Q: The target is a type II toxin-antitoxin system HicB family antitoxin from an unclassified Streptomyces.

Target sequence: MSTYRVTARRSGDWWALEVPDLPGVHSQTKRLDRAASEAREAISLMLDVEADSIEVEVETQLPPEVREVLQAVARAHKAAEAAALQEREAMVRAASVLTQNLSQRDAGEVMGVSFQRISQLLKSNMSRPSVSRGKQKDRKEDQTRARRAAKRHVG

Starting minibinder: MSEKEKEIEELEKEIEKLEKRMDELVKIVMKLRKEMKKEESKPLRKEWFELREKRWKLNKKIIELEEQ

Predicted starting complex, target first:
């Protein structure tokens, strides 16, 4: 099995394909997703070997300005993913801590989410069972009446 | 249609003709390989590469026209 590097460069409406290790082999395609198959076919014909014995790695070459813009998108996406993970972990921790002394309904009111969301967050906490199991719903009735009290008690 | 657009369209039609012949050559070469007649494929593979060179040059011409 032989692996070849294939460079794909945008040229007008076409992708120009070149194989650096086989200088006489170049091709083109309108669709970037067909670049690997086009290059494999050309290599197969140049070397007179079965295409199945050839692997290609297509490297897309973009102008520096375009590459910078795409890298900025990728960095922003990665940062957004990291922030979403941080938020999810913080929410799990908050739900776990709050339900040590509060009902799931009251914890949801404090966190601004449904009690169903609190239940989901607690299920995703894998490090330790919720401490609130020892407190189960003994005195929920008083907390139900004091619906707005949670915002003053958390401060 | 501008003169540039007409010229590009004509070049694209020629490229399509070349690609059609190139696809035909690949099919014949694959058939010859299946029949264990690889030596008979040599002139067809040579023609295929000649057509690719021609296609490459036509594509470069289109690019030059589009950049004008």
């Amino acid at each position: 099995m032989s692996t070849y590097r294939v460079t794909a460069r945008r040229s007008g409406d076409w992708w120009a394909l070149e194989v650096p290790d086989l200088p006489g082999v170049h091709s083109q395609t309108k669709r970037l997703d067909r670049a690997a198959s086009e290059a494999r076919e050309a290599i197969s014909l140049m070397l007179d070997v079965e295409a199945d014995s050839i692997e290609v790695e297509v490297e897309t070459q973009l102008p520096p300005e375009v590459r910078e813009v795409l890298q900025a998108v990728a960095r922003a996406h990665k940062a957004a993913e990291a922030a979403a993970l941080q938020e999810r972990e913080a929410m799990v921790r908050a739900a776990s801590v709050l339900t040590q002394n509060l009902s799931q309904r009251d914890a949801g009111e404090v966190m601004g989410v449904s009690f169903q969301r609190i239940s989901q967050l607690l299920k995703s906490n894998m490090s330790r069972p919720s401490v609130s199991r020892g407190k189960q719903k003994d005195r929920k009735e008083d907390q139900t009446r004091a619906r707005r009290a949670a915002k003053r008690h958390v401060g | 249609m501008s003169e540039k657009e007409k010229e590009i369209e004509e070049l694209e039609k020629e490229i399509e003709k070349l690609e059609k012949r190139m696809d035909e050559l690949v099919k014949i070469v694959m058939k010859l390989r299946k029949e264990m007649k690889k030596e008979e494929s040599k002139p067809l593979r040579k023609e295929w590469f000649e057509l690719r060179e021609k296609r490459w040059k036509l594509n470069k011409k289109i690019i030059e026209l589009e950049e004008q």

A: All structures and changes in binding described here are predictions, not measurements.

Q: What does tyrosine in place of the binder's Glu53 do?

A: It is predicted to be neutral. The position is on the second helix, but neither design can be placed reliably on the target, so there are no contacts to compare. The starting design remains the running best.

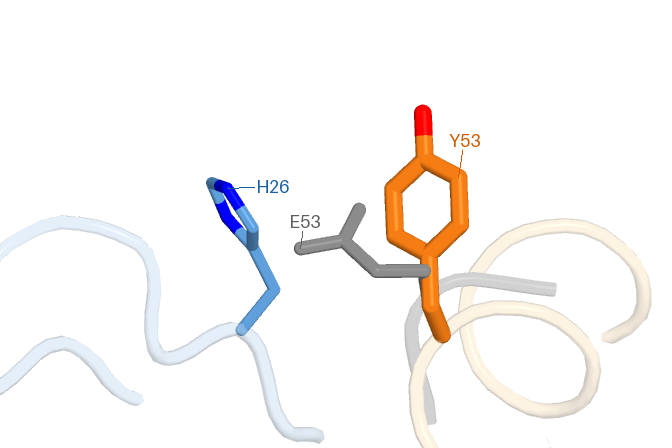
Tyrosine in place of Glu53 near target His26, with the old side chain gray, the new one orange and the target residue blue. Here and below, any dashes link polar atoms that lie close in one sampled model; some don't hold up in repeat predictions, and the text doesn't count them.

Q: And leucine in place of Arg33, on the binder's first helix?

A: This mutant is a poorer predicted binder and is set aside. A positive charge gives way to a hydrophobic side chain, but with the docking still uncertain, no particular contact can be blamed.

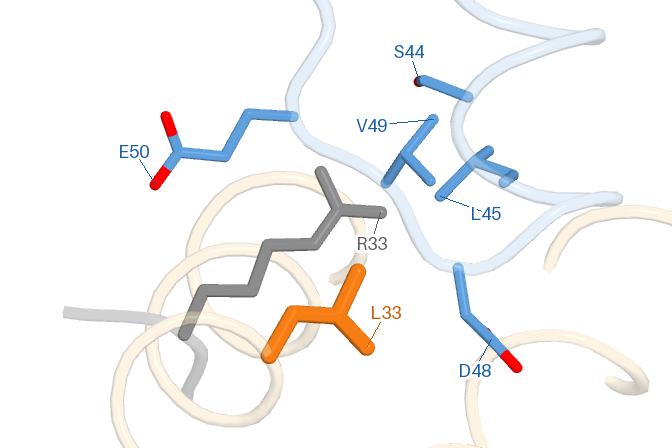
Leucine in place of Arg33, with target Ser44, Leu45, Asp48, Val49 and Glu50.

Q: What about proline in place of that same Arg33?

A: That is computed to be unfavorable too, so arginine stays. Proline can disrupt a helix, though the loss it shares with leucine is the charge. Without a dependable complex, either explanation is tentative.

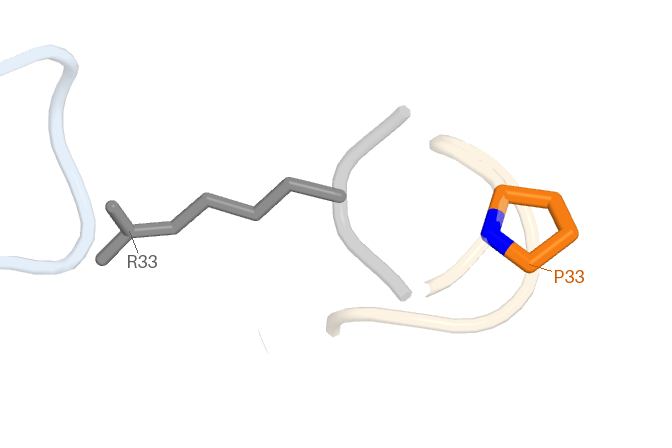
Proline in place of Arg33, with the old binder laid onto the new pose.

Q: How does valine in place of Ile63, on the binder's second helix, fare?

A: Predicted binding is about the same, and the mutation is not kept. The side chain becomes a little smaller while staying hydrophobic, and the binder's position remains unresolved.

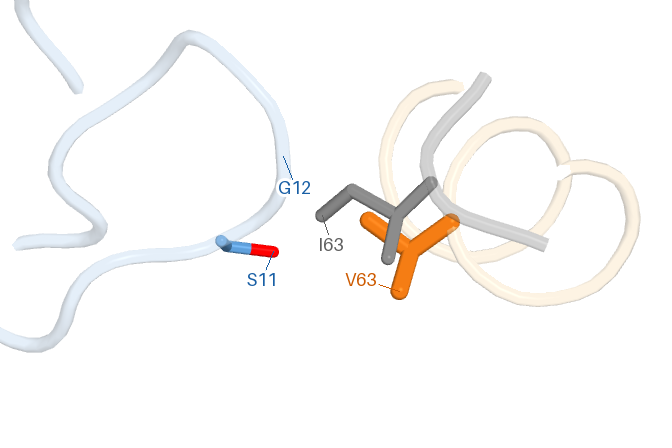
Valine in place of Ile63, with target Ser11 and Gly12.

Q: What happens with arginine in place of Ser41, on the same helix?

A: The modelled interaction gets stronger, and this mutant becomes the running best. The binder now has a well-defined placement, with Arg41 lying against the target's Asp48 and forming a salt bridge to it. A long, positive side chain plausibly helps anchor it at an acidic loop where short, neutral serine offers little.

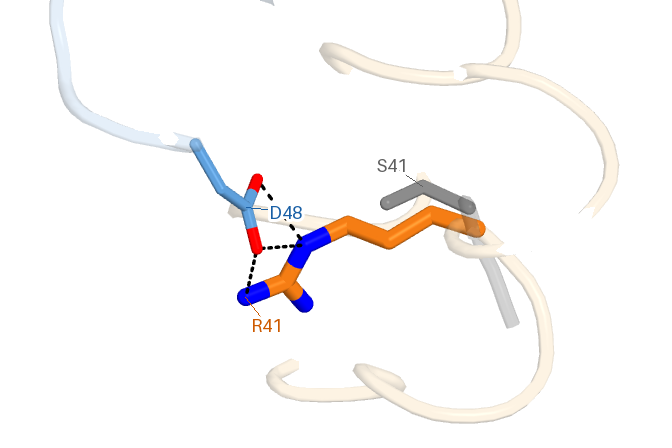
Arginine in place of Ser41, with target Asp48.

Q: Building on that, what does asparagine in place of the binder's Arg45 do?

A: It is predicted to be deleterious and is dropped. Arg45 hydrogen-bonds to the backbone of target Leu45 and Met46, and rests against target Asp48 in a salt bridge. With asparagine the docking becomes uncertain, probably because it has neither the reach nor the charge for that arrangement.

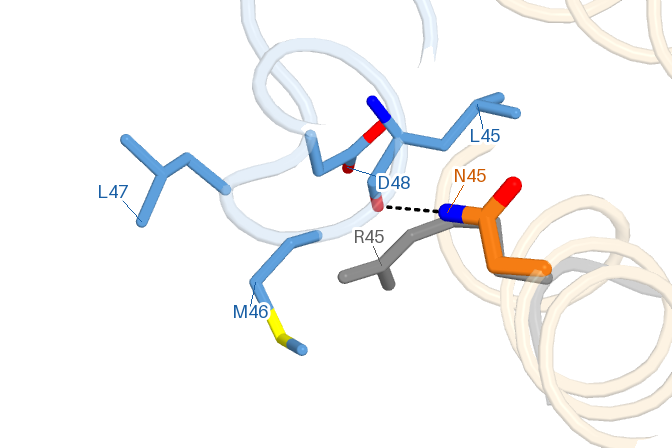
Asparagine in place of Arg45, with target Leu45, Met46, Leu47 and Asp48.

Q: And tyrosine in place of Arg55, further along the binder's second helix?

A: The result is a poorer predicted binder, so Arg55 stays. The arginine lies against the target's Gln28, whereas the mutant has no reliable placement. A rigid ring may fit beside that strand less easily than a flexible chain.

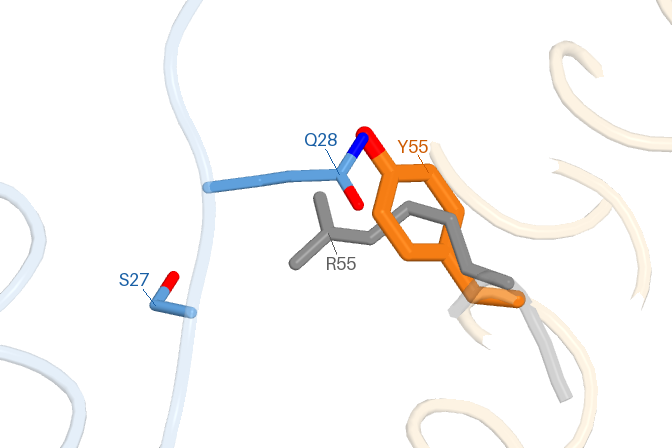
Tyrosine in place of Arg55, with the mutant laid onto the earlier design's pose beside target Ser27 and Gln28.

Q: What about lysine in place of the binder's Arg45?

A: The modelled interaction gets much weaker, and the mutation is rejected. Lysine keeps the charge that pairs with target Asp48, yet the complex is no longer well defined. Taken with the asparagine mutant, this suggests the site needs arginine's branched guanidinium group, which can bond to the backbone of target Leu45 and Met46 while also making the salt bridge.

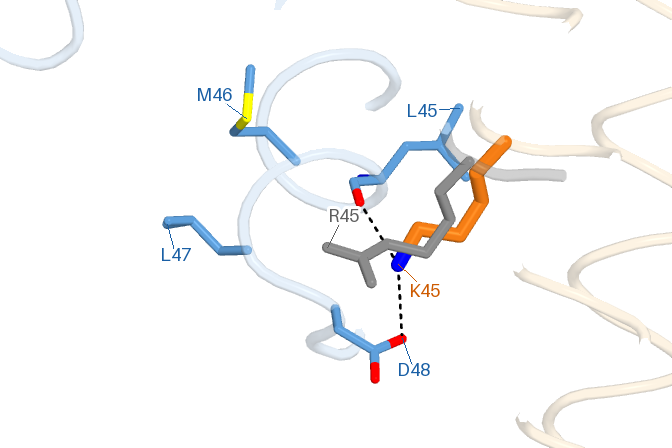
Lysine in place of Arg45, with target Leu45, Met46, Leu47 and Asp48.

Q: How does lysine in place of Asn59, on the binder's second helix, turn out?

A: It is computed to be highly unfavorable and is discarded. Asn59 sits against the target's Trp14 and hydrogen-bonds to its Gln28. With lysine no dependable arrangement emerges, perhaps because a long, charged side chain is hard to accommodate there.

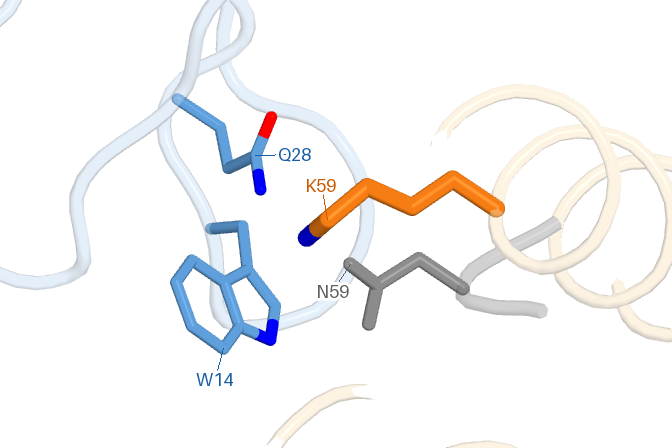
Lysine in place of Asn59, with target Trp14 and Gln28.

Q: What does glutamate in place of the binder's Arg33 do?

A: This mutant is a far poorer predicted binder and goes no further. In the running best, Arg33 forms a salt bridge with target Asp48 and touches Val49 and Glu50 on the same loop. Glutamate leaves the docking uncertain and would be expected to repel that acidic patch. All the replacements tried here remove the positive charge, which likely matters.

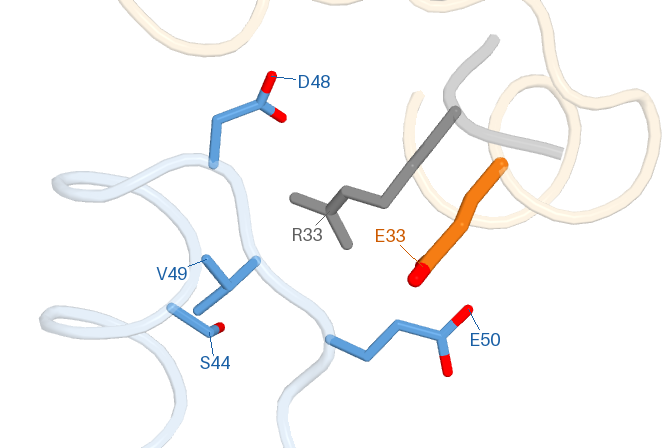
Glutamate in place of Arg33, with target Ser44, Asp48, Val49 and Glu50.

Q: And glycine in place of the binder's Ile63?

A: It is predicted to be neutral, leaving the running best unchanged. Isoleucine touches the target's Ser11 and Trp14, while glycine makes no lasting contact. Binder Asn59 gains a hydrogen bond to that tryptophan, which may compensate, or position 63 may simply contribute little.

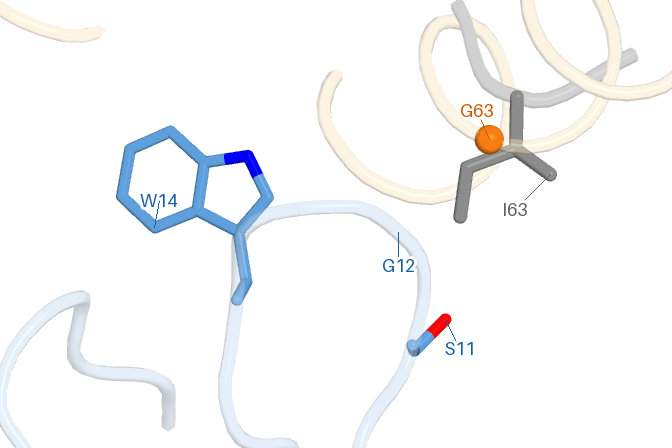
Glycine in place of Ile63, with target Ser11, Gly12 and Trp14.

Q: What comes of leucine in place of Val29, on the binder's first helix?

A: The modelled interaction holds about steady, and valine stays. Either side chain meets the target's Leu45. Binder Met30 now reaches target Glu41, and binder Arg33 hydrogen-bonds to the backbone of target Asp48, but these additions bring no clear benefit.

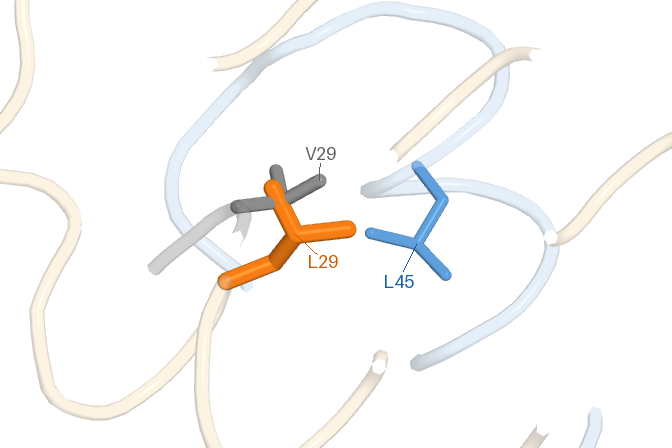
Leucine in place of Val29, with target Leu45.

Q: What about histidine in place of Arg52, on the binder's second helix?

A: That is computed to be neutral and is not adopted. Arginine lies against target His26 and hydrogen-bonds to the backbone of target Gly24 and His26. Histidine keeps the His26 contacts, loses the Gly24 bond and touches target Ser27, while binder Ile63 parts from target Ser11. The gains and losses seem to cancel.

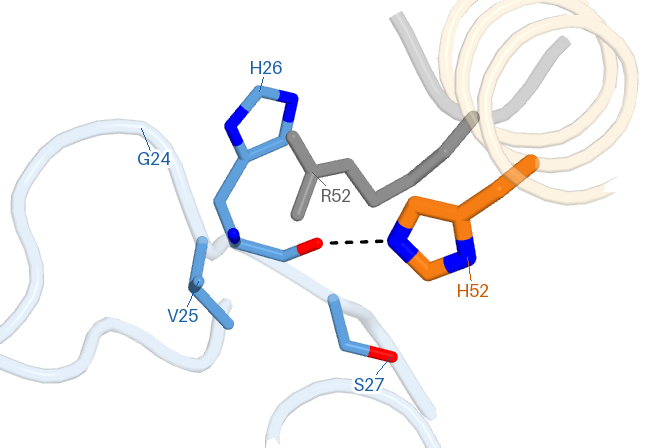
Histidine in place of Arg52, with target Gly24, Val25, His26 and Ser27.

Q: How does threonine in place of the binder's Asn59 fare?

A: It gives a far better predicted binder and joins Arg41 in the running best. Like asparagine, threonine touches target Trp14 and hydrogen-bonds to target Gln28, but it also nestles against that glutamine, as binder Trp56 now does. Its compact pairing of a hydroxyl and a methyl group probably suits these strands by combining polar bonding with a close fit, which lysine would struggle to do.

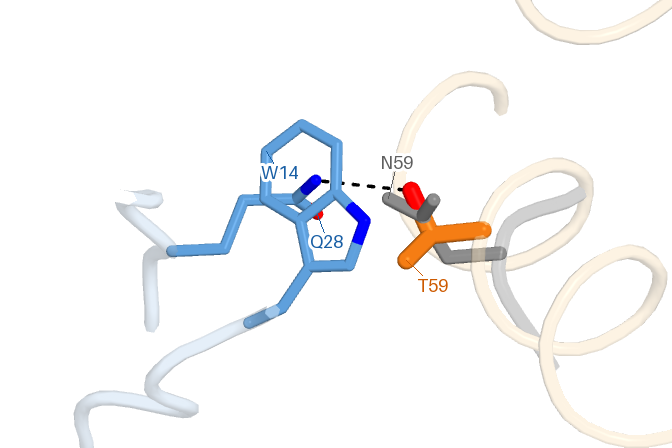
Threonine in place of Asn59, with target Trp14 and Gln28.

Q: From there, what does leucine in place of Trp48, on the binder's second helix, do?

A: It is predicted to be strongly deleterious, so tryptophan stays. The large ring covers Ala42 and Leu45 on the target's helix, whereas leucine reaches only Leu45. Binder Val29 also loses target Leu45, binder Arg41 no longer rests against target Asp48, and binder Arg33 loses its backbone bond to target Val49.

New polar links, from binder Arg33 to target Asp48 and Glu50 and from binder Arg52 to target Ser27, do not make up for this. The ring's bulk appears to help seat the surrounding interface.

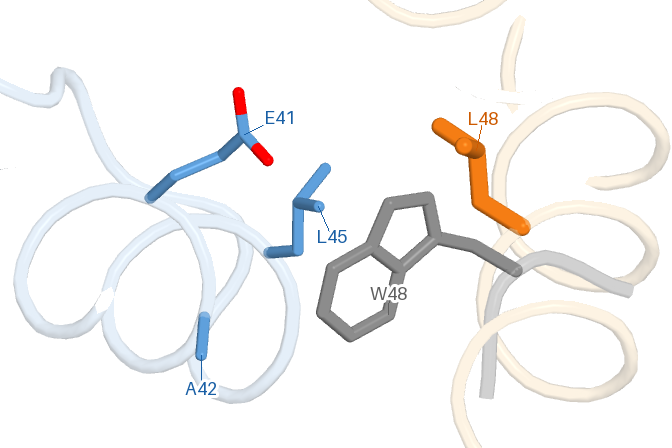
Leucine in place of Trp48, with target Glu41, Ala42 and Leu45.

Q: And glutamine in place of the binder's Arg52?

A: This mutation is computed to be favorable and is carried into the running best. Glutamine gives up arginine's backbone bonds to target Gly24 and His26, but stays against His26, touches target Ser27 and hydrogen-bonds to target Gln28. Binder Phe49 also gains contact with target Val25.

Meanwhile, binder Glu53 and Arg55 lose hydrogen bonds to target His26 and Ser27 respectively, and binder Arg41 fits less snugly against target Asp48. The amide's bond to Gln28, absent with arginine or histidine, may tip the balance, although the histidine mutant lacks Thr59 and is an imperfect comparison.

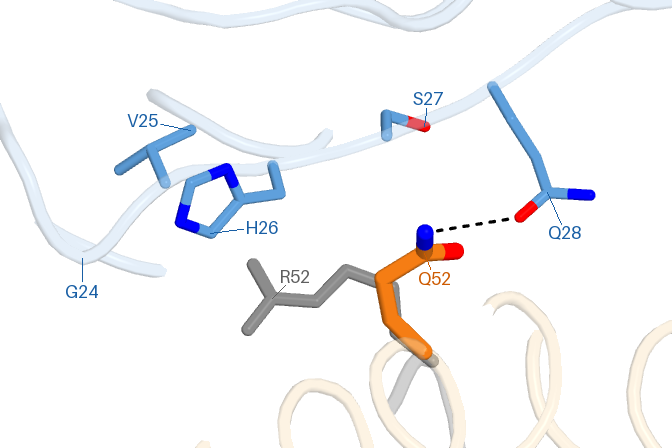
Glutamine in place of Arg52, with target Gly24, Val25, His26, Ser27 and Gln28.

Q: What happens with leucine in place of Val26, on the binder's first helix?

A: Predicted binding hardly changes, and the running best keeps valine. Both side chains touch target Glu41, and leucine extends to target Leu45. Binder Asp23 also no longer sits near the like charge of Glu41. These changes look helpful, so the contacts do not explain the neutral result.

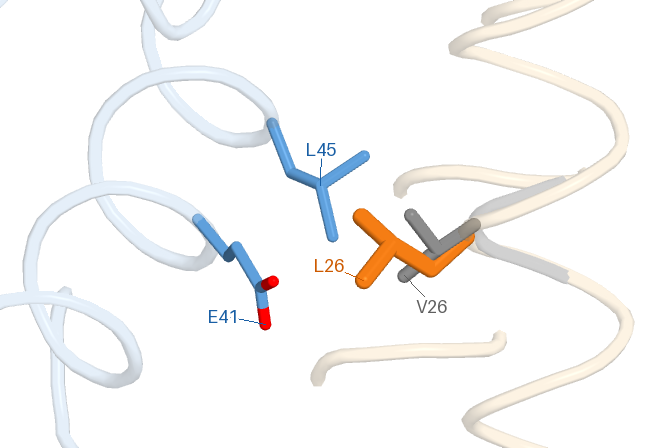
Leucine in place of Val26, with target Glu41 and Leu45.

Q: What about lysine in place of the binder's Arg41?

A: The modelled interaction gets weaker, so arginine is retained. Both form a salt bridge with target Asp48, and the mutant even adds contacts, from binder Met30 and Arg45 to target Leu45 and from binder Phe49 to target Ala42. Nothing among these accounts for the decline.

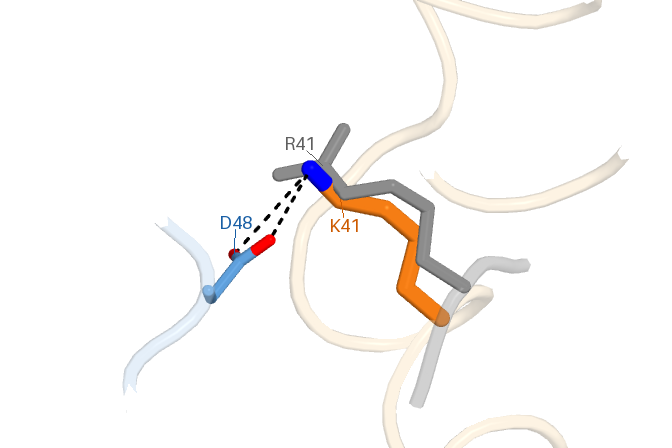
Lysine in place of Arg41, with target Asp48.

Q: How does leucine in place of Phe49, on the binder's second helix, turn out?

A: It makes a poorer predicted binder and is not kept. Phenylalanine spans the target's Val25, Leu45 and Met46, while leucine touches only Met46. Binder Gln52 trades its hydrogen bond to target Gln28 for one to the backbone of target His26, and binder Arg41 settles against target Asp48 again. Reduced coverage of the hydrophobic patch is a likely cost.

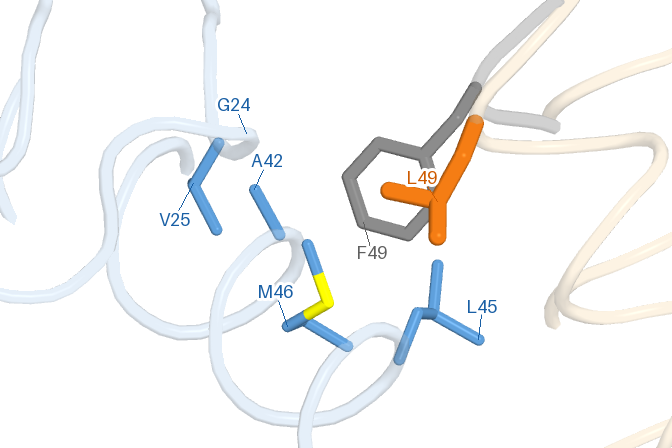
Leucine in place of Phe49, with target Gly24, Val25, Ala42, Leu45 and Met46.

Q: Which design is best overall?

A: The one with arginine in place of Ser41, glutamine in place of Arg52 and threonine in place of Asn59. It is a far better predicted binder than the start, with a confidently modelled interface.

Final sequence: MSEKEKEIEELEKEIEKLEKRMDELVKIVMKLRKEMKKEERKPLRKEWFELQEKRWKLTKKIIELEEQ

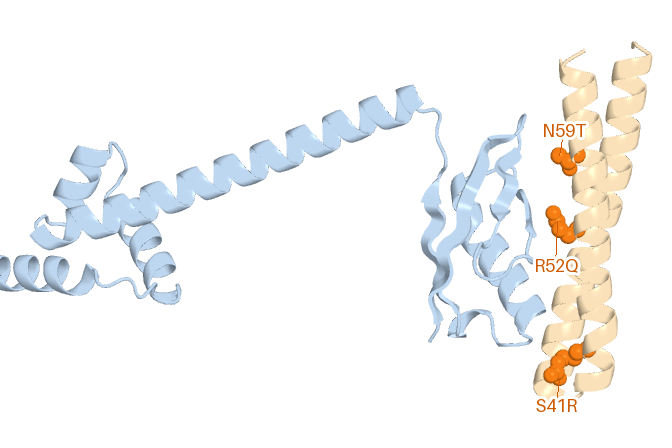
The whole final complex, with the target pale blue, the binder pale orange and the side chains that differ from the start as orange spheres.

Q: What does this target want from a binder?

A: The predictions favor arginines at binder positions 33, 41 and 45, around the target's acidic Asp48 loop. Beside them, they favor large aromatics, with binder Trp48 and Phe49 covering the target's Val25, Ala42, Leu45 and Met46. Along the target's strands they prefer uncharged polar side chains at binder positions 52 and 59, where glutamine and threonine hydrogen-bond to target Gln28 while binder Arg55 and Trp56 lie against it.

Binder positions 26, 29 and 63 tolerate the mutations tried, without predicted gain. The predictions argue against removing or reversing the binder's charge at 33, shrinking its aromatics at 48 or 49 to leucine, and placing tyrosine at 55 or lysine at 59. At 41 and 45, even lysine is computed to be a poorer choice than arginine, despite carrying the same charge.